The target was a CheW-like domain-containing protein.

Target sequence: MLYLLFQLDGDRYALNVAQIAEVLPLAATKSIPGTPAWVAGVIERHGAPVPVIDVPQLALGRPARPLRSTRLVLVRYEAGIRGDDAPLLGLVLEHATHTRRIDDASFAASGVATPDARWLGPVASLDDGLVQRVDTEAMLDAHVRALLFPAAVG

Starting minibinder: SKLSPKEQFKRVAESLIELALEELKEGDIDEEEFYEEFDDLFELSSAIAKQNGVNLSAKQLKKEMKKFIKENQ

In silico complex, binder last:
């Protein structure tokens, strides 16, 4: 499958391109009071608010750096969806500039439990090093998901 | 509701144009460097377009973006 690669402090991660709606330059967000620090805020895209996660803040406890290679990646977030449109979730990802085709059979369980980072998935050993697949659906706990994607359809 | 194929093409092109304008505004790379360094993003954008029923190659996206930038200088 095709993956967008990104890095956290030099370690490589893979996001499945099938989940990606758009890749944008880094943009300023409007803060949401009462959310964890790793919730960067919201942007407006095509007339709708899109909540944005600072992934370096979530994973490493530091804000994303405004590198030339830092991108705002919009993914479809399927939890709690009604109808045929998934809401979007923005991810601030460092070094998000290259794609790579990786055979899904190359990914194996990491052998390490990460209960506080359930979005970290299996690992592939490639010819140039390790890559860990991420699960964007697991990035939000139920509480934060309810704050960012309240049930709006009744 | 799903976006039409025309709307999806417009969204893909706008996203790439936004990236290009931001990178070129900084002045650290020129247009040629942008197309070389971000070639994989054109492939990604082509894959996103195809997923939504728009058959548009990375090469075609580059041509359309070059045309748009030239016309909107």
């Amino acid at each position: 499958m095709l993956y967008l690669l990104f890095q956290l402090d030099g370690d490589r991660y893979a996001l499945n391109v099938a989940q990606i709606a758009e890749v944008l330059p880094l943009a300023a967000t409007k803060s949401i009071p009462g959310t964890p620090a790793w919730v960067a805020g919201v942007i407006e895209r095509h007339g709708a608010p899109v909540p944005v996660i600072d992934v370096p803040q979530l994973a490493l406890g530091r804000p994303a750096r405004p590198l030339r290679s830092t991108r705002l990646v919009l993914v479809r977030y399927e939890a709690g969806i009604r109808g045929d449109d998934a809401p979007l979730l923005g991810l601030v990802l460092e070094h998000a500039t290259h794609t790579r085709r990786i055979d899904d059979a190359s990914f194996a369980a990491s052998g390490v439990a990460t209960p506080d980072a359930r979005w970290l998935g299996p690992v592939a050993s490639l010819d140039d090093g390790l890559v860990q697949r991420v699960d964007t659906e697991a990035m939000l706990d139920a509480h934060v998901r309810a704050l960012l994607f309240p049930a709006a359809v009744g | 509701s799903k976006l039409s194929p025309k709307e999806q093409f417009k969204r893909v092109a706008e996203s790439l144009i936004e990236l290009a304008l931001e990178e070129l505004k900084e002045g650290d790379i020129d247009e040629e460097e942008f197309y070389e360094e971000f070639d994989d993003l054109f492939e990604l954008s082509s894959a996103i377009a195809k997923q939504n029923g728009v058959n548009l190659s990375a090469k075609q996206l580059k041509k359309e973006m070059k045309k748009f930038i030239k016309e909107n200088q």

All structures and changes in binding described here were predicted by computation, not measured.

## Mutant 1: E23D

In the starting binder, Glu23 of helix 1 formed salt bridges with target Arg68 and Arg71, and also met Arg68 through packing and a backbone hydrogen bond. Shortening it with E23D produced a large predicted gain, and this mutant became the parent sequence.

Asp23 kept the packing and salt bridge with Arg68 while the binder shifted. Binder Val12 now lay against target Leu24, and binder Leu16 against target Pro25 and Arg71, at the expense of contacts with target Glu22, Arg45 and His46. The shorter acid probably favored a placement with better hydrophobic packing.

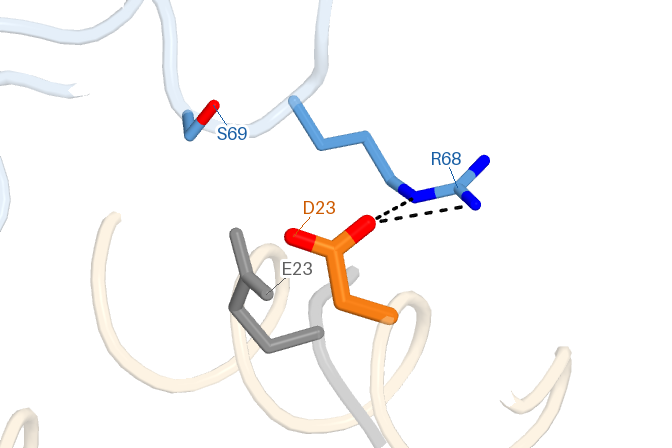
E23D is shown with the old side chain in gray, the new one in orange, and target Arg68 and Ser69 in blue. Only one of the repeated predictions is pictured each time, with dashes for its possible hydrogen bonds; some don't hold up in repeat predictions, and the text doesn't count them.

## Mutant 2: D40E

Binder Asp40, in helix 2, rested against target His98 and hydrogen-bonded to it and to the backbone of target Thr99. D40E lengthened the side chain by one methylene group. The result was a large predicted loss.

Glu40 retained the His98 contacts but lacked the bond to Thr99. With the charge unchanged, the position of the carboxylate seemed to be what mattered.

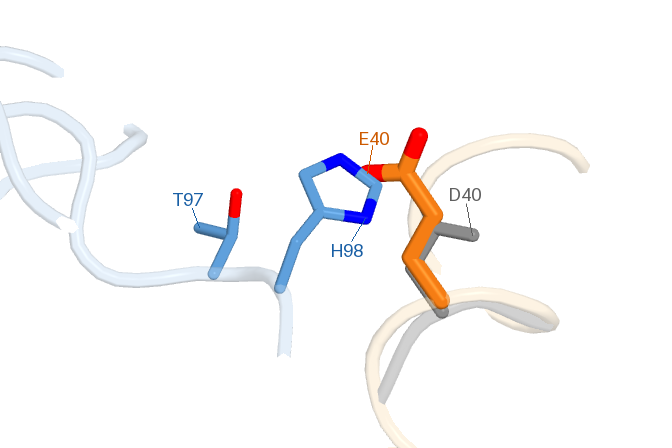
D40E is shown beside target Thr97 and His98.

## Mutant 3: L19I

L19I replaced Leu19, a helix 1 residue of the binder that touched target Arg68, with its isomer. A large predicted loss followed.

Ile19 contacted target Leu24 and Pro25 instead, and binder Glu43 lost its salt bridge to target Arg101. Branching closer to the backbone may have altered the seating of both helices.

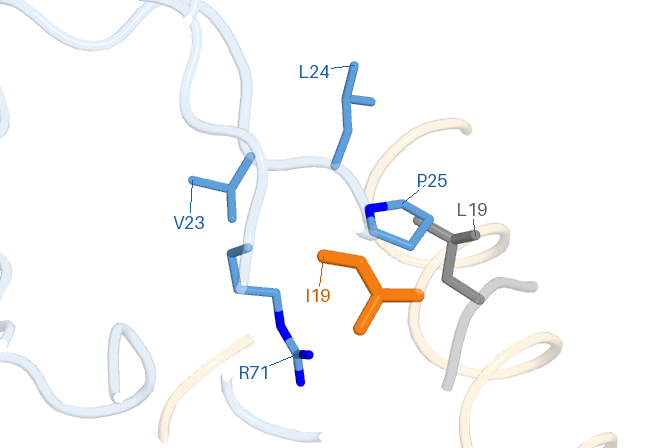
L19I appears with target Val23, Leu24, Pro25 and Arg71.

## Mutant 4: D40Y

With D40Y, an aromatic ring took the place of the binder aspartate that bonded to target His98 and Thr99. The predicted loss was large.

Tyr40 packed against both residues but hydrogen-bonded to neither, and binder Gln51 lost its bond to the backbone of target Ile20. Packing apparently could not replace the polar interactions of aspartate.

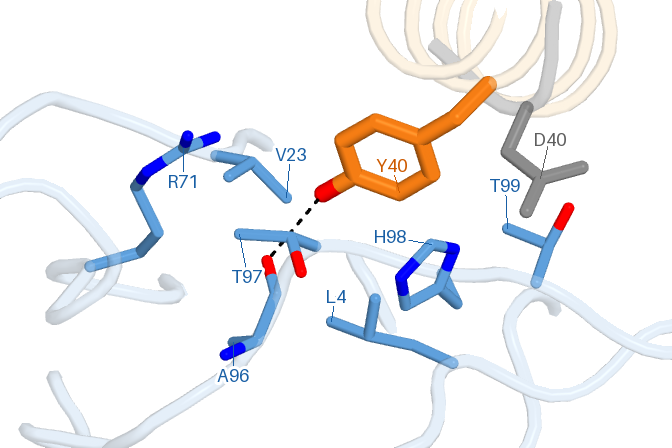
D40Y is drawn among target residues including Thr97, His98 and Thr99.

## Mutant 5: L19F

L19F exchanged the binder leucine lying against target Arg68 for a larger, flat side chain. This gave a predicted loss, though a smaller one than isoleucine had.

Phe19 met target Pro25 in place of Arg68, and binder Glu43 parted from target Leu2. Hydrophobic character alone seemed insufficient at position 19.

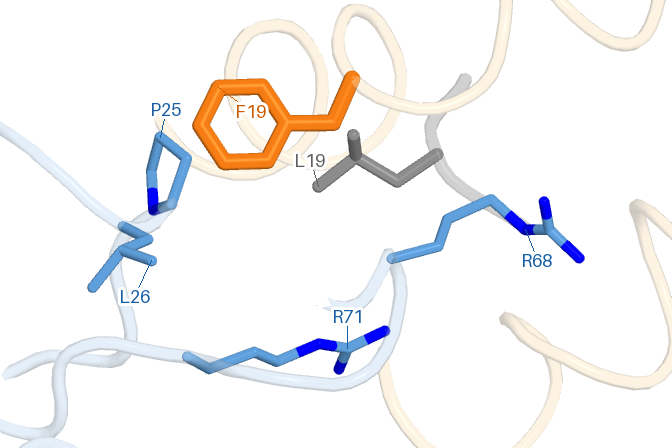
L19F is shown with target Pro25, Leu26, Arg68 and Arg71.

## Mutant 6: L19W

The substitution L19W placed the bulkiest side chain where binder Leu19 had touched target Arg68. It led to a predicted loss.

Trp19 spread across target Pro25, Leu26, Leu67 and Arg68, while binder Glu37 lost its packing with target Thr97. Accommodating the ring may have disturbed the fit elsewhere, so a broader local contact did not guarantee a better interface.

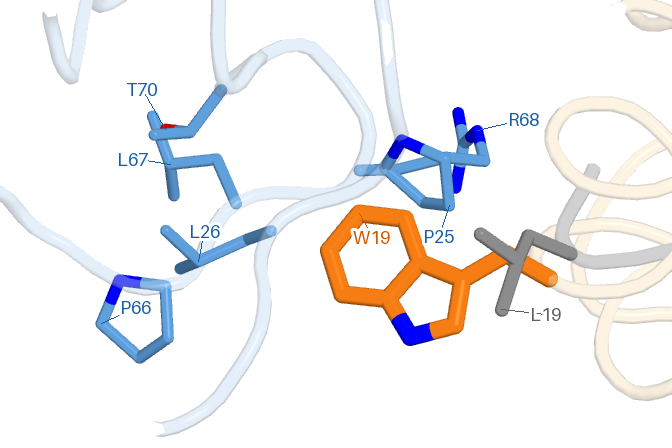
L19W appears near target Pro25, Leu26, Leu67 and Arg68.

## Mutant 7: L19K

L19K put a flexible, positively charged residue in place of the same binder leucine next to target Arg68. A loss was predicted.

Lys19 made no lasting contact with the target. Its charge was probably ill suited to the nearby arginines, although losing leucine's shape could also account for the result.

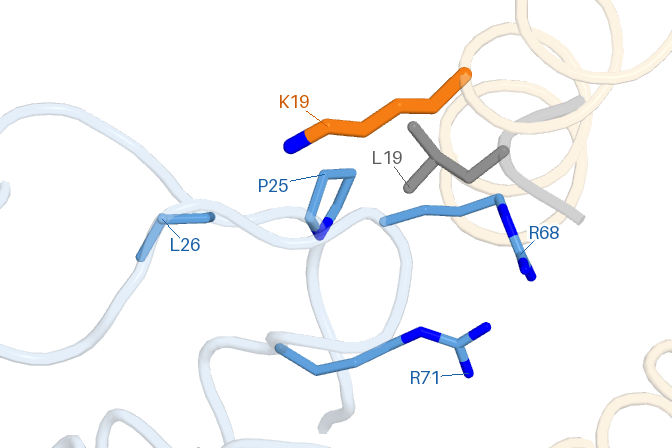
L19K is drawn with target Pro25, Leu26, Arg68 and Arg71.

## Mutant 8: D23N

Binder Asp23 packed against target Arg68 and formed a salt bridge with it. D23N, which preserved its size but removed the charge, caused a large predicted loss.

Asn23 only grazed Arg68. The binder shifted, recovering some starting contacts and giving up the packing of its Val12 and Leu16. Together with E23D, this suggested that the position needed both a short side chain and a negative charge.

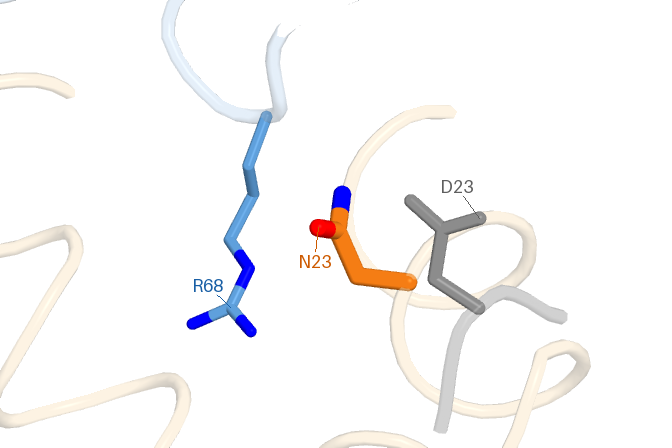
D23N is shown next to target Arg68.

## Mutant 9: D23W

D23W introduced an indole ring where binder Asp23 had paired with target Arg68. The mutant showed a large predicted loss.

Trp23 still leaned on Arg68 but could form no salt bridge. The binder moved, separating its Val12 from target Leu24 and its Leu16 from target Arg71. Merely touching Arg68 appeared too little to hold helix 1 in place.

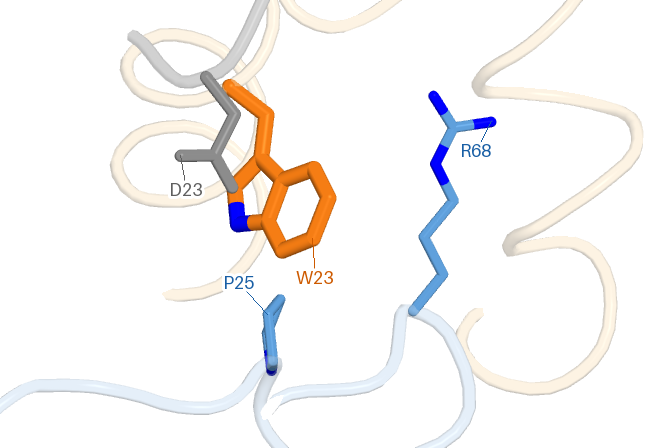
D23W appears with target Pro25 and Arg68.

## Mutant 10: L16Y

Leu16, in the binder's first helix, sat against target Pro25 and Arg71. Enlarging it with L16Y brought a large predicted loss.

Tyr16 kept those contacts and added packing and a hydrogen bond at target Leu24. In helix 2, however, binder Asp40 and Gln51 lost their bonds to the backbone of target Thr99 and Ile20, respectively. The ring likely gained its local contacts at the other helix's expense.

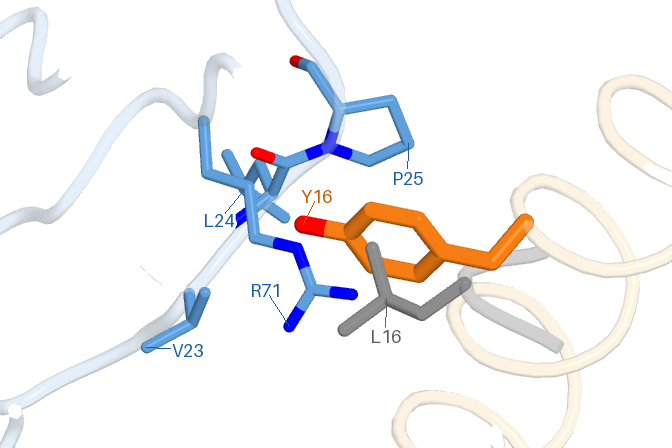
L16Y is shown with target Val23, Leu24, Pro25 and Arg71.

## Mutant 11: S15Y

Binder Ser15, in helix 1, made only glancing contact with target Pro25. S15Y left predicted binding essentially unchanged, and the substitution was not kept.

Tyr15 packed against Pro25 without altering other contacts. The site seemed to have room for a ring but little to gain from one.

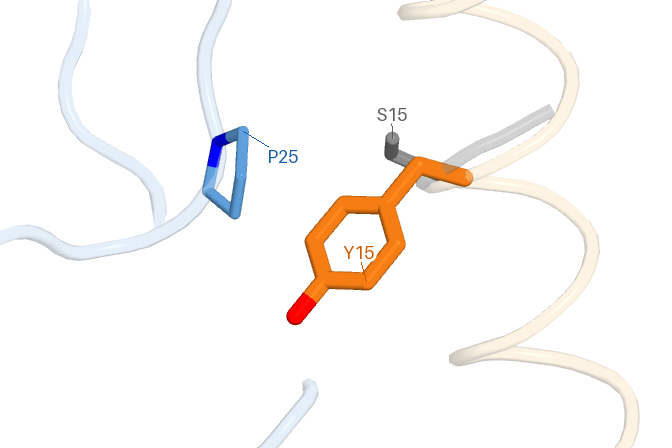
S15Y is drawn beside target Pro25.

## Mutant 12: E36M

E36M removed the charge of binder Glu36, a helix 2 residue that just brushed target His98. The predicted effect was neutral, and the parent sequence was retained.

Met36 had equally little contact with His98, which suggested that this position contributed little to the interface.

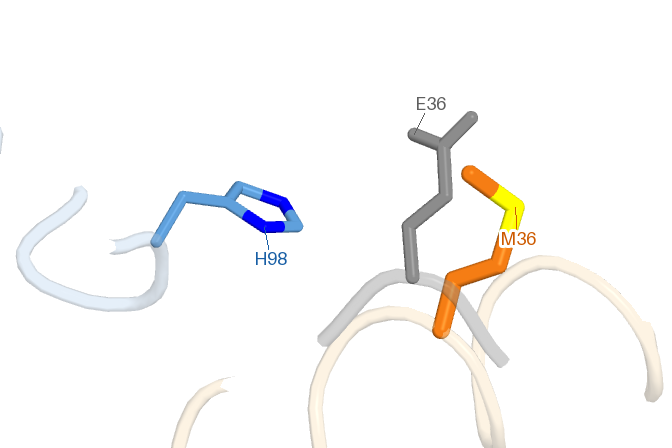
E36M is shown near target His98.

## Mutant 13: E33N

Binder Glu33, in helix 2, had no persistent contact with the target. E33N made it shorter and neutral, and a large loss was predicted.

Asn33 also stayed clear of the target, yet the binder shifted toward its starting contacts and lost the packing of its Val12 and Leu16. That shift may explain the loss, but the contacts did not reveal why it occurred.

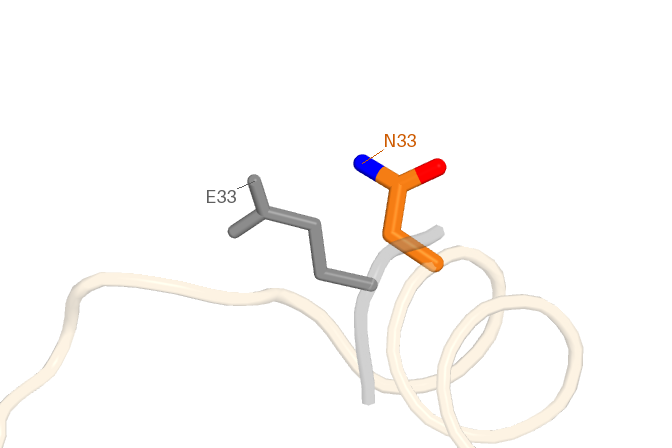
E33N is shown with no target residue near enough to draw.

## Mutant 14: Q51N

Binder Gln51, in helix 2, hydrogen-bonded to the backbone of target Val17, Ala18 and Ile20 and packed against Ala18. Q51N shortened the amide side chain. The outcome was a predicted gain, and the parent sequence now carried both E23D and Q51N.

Asn51 gave up the bond to Ala18 but kept the other contacts, and its own backbone bonded to target Arg76. Binder Asn52 bonded to the backbone of target Ala21, and binder Ile48 reached target Glu22 and Val23, although binder Leu44 left Val23. The shorter amide probably let this stretch of helix settle closer.

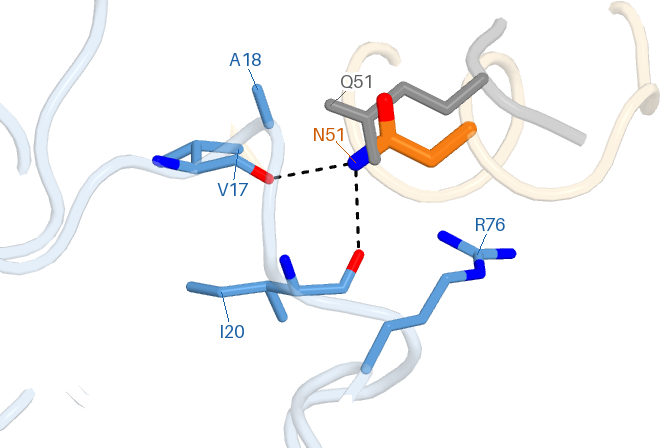
Q51N appears with target Val17, Ala18, Ile20 and Arg76.

## Mutant 15: L19M

In the new parent sequence, Leu19 touched target Pro25 and Arg68. L19M supplied an unbranched side chain of similar size. It produced a large predicted loss.

Met19 kept both partners, but binder Asp28 lost its salt bridge to Arg68, and binder Ile48 left target Glu22. As with the other substitutions here, leucine's particular shape seemed to support contacts beyond its own.

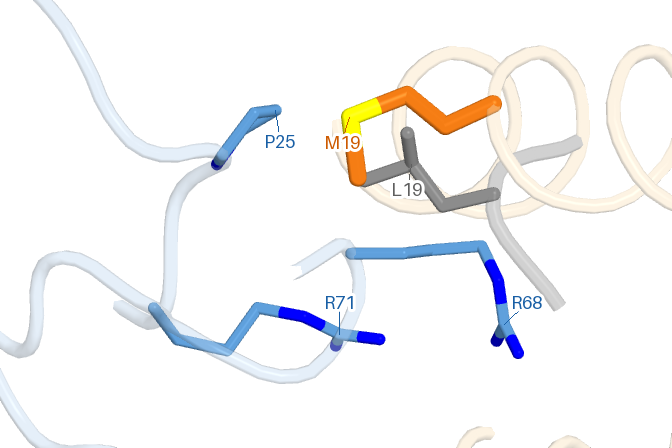
L19M is drawn with target Pro25, Arg68 and Arg71.

## Mutant 16: A49L

A49L enlarged binder Ala49, a helix 2 residue with no stable target contact. The consequence was a large predicted loss.

Leu49 did not engage the target either, but the binder shifted and its Val12 and Leu16 lost their packing. The added bulk may have disturbed the binder's own fold, a possibility that the interface contacts could not settle.

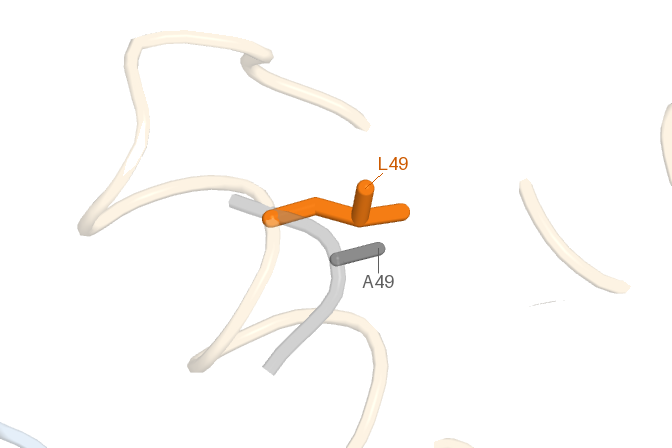
A49L is shown with no target residue within drawing range.

## Mutant 17: E37Y

Binder Glu37, in helix 2, formed a salt bridge with target Arg71 and lay against target Thr97. For E37Y, the prediction was a large loss.

Tyr37 contacted target Thr97 and His98, but the salt bridge was gone, as was the bond from binder Asp40 to the backbone of target Thr99. The acid likely both balanced Arg71 and helped align Asp40.

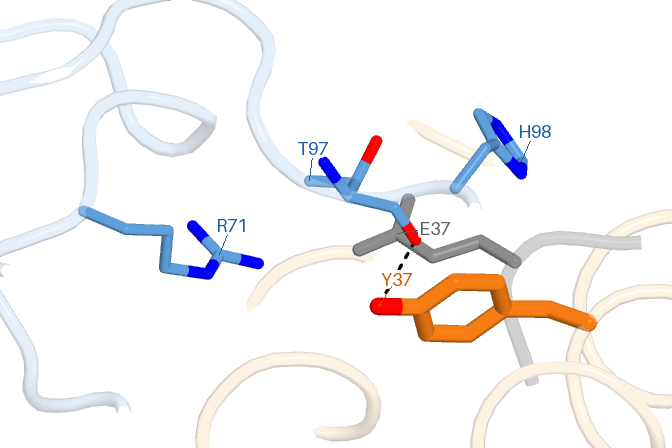
E37Y appears beside target Arg71, Thr97 and His98.

## Mutant 18: L16Q

L16Q placed a polar amide where binder Leu16 had packed against target Pro25 and Arg71. A large predicted loss resulted.

Gln16 traded that packing for a hydrogen bond to the backbone of target Val23. Binder Val12 also left target Leu24, and binder Glu37 lost its salt bridge. Taken with L16Y, this pointed to a need for a nonpolar side chain of moderate size.

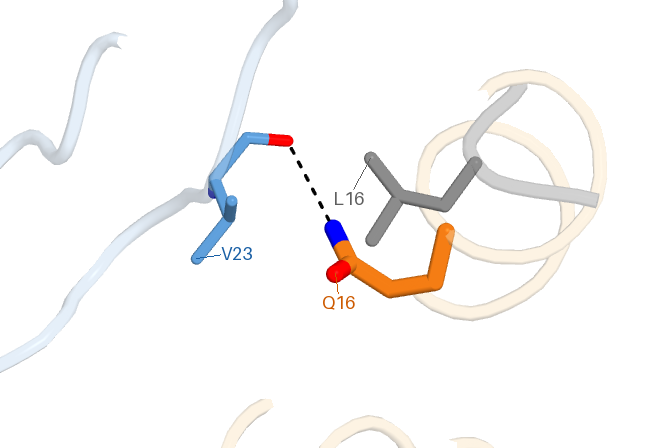
L16Q is shown next to target Val23.

## The final design

The best design combined E23D and Q51N, with a large predicted gain over the start and a confidently modelled interface.

Final sequence: SKLSPKEQFKRVAESLIELALEDLKEGDIDEEEFYEEFDDLFELSSAIAKNNGVNLSAKQLKKEMKKFIKENQ

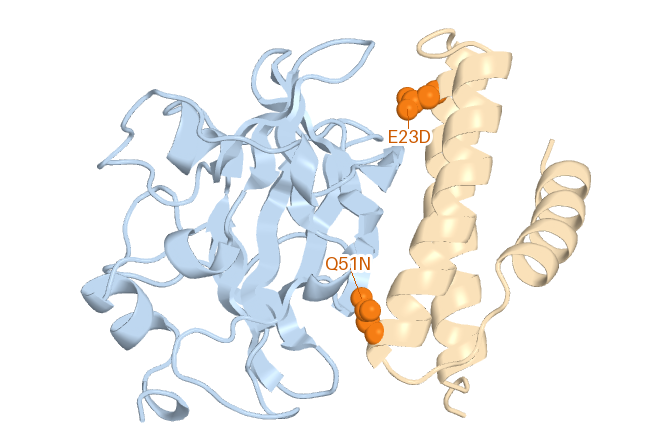
The final complex is shown with the target in pale blue, the binder in pale orange, and the side chains changed by E23D and Q51N as orange spheres.

On binder helix 1, the predictions favored a short acid at position 23, paired with target Arg68, and leucines at 16 and 19, packed around target Pro25. Binder Val12 extended this patch to target Leu24, and Asp28 in the binder's loop also paired with Arg68, though neither was varied.

On helix 2, they favored glutamate at 37 for target Arg71, aspartate at 40 for target His98 and Thr99, and asparagine at 51 for the backbone of target Val17 and Ile20. Binder Leu44 and Ile48, also unvaried, supplied nonpolar packing.

Binder positions 15 and 36 tolerated the substitutions tried. The predictions argued against lengthening or neutralizing Asp23 and Asp40, putting a ring at 37, replacing Leu16 or Leu19, and assuming that residues without target contacts, such as binder Glu33 and Ala49, were free to change.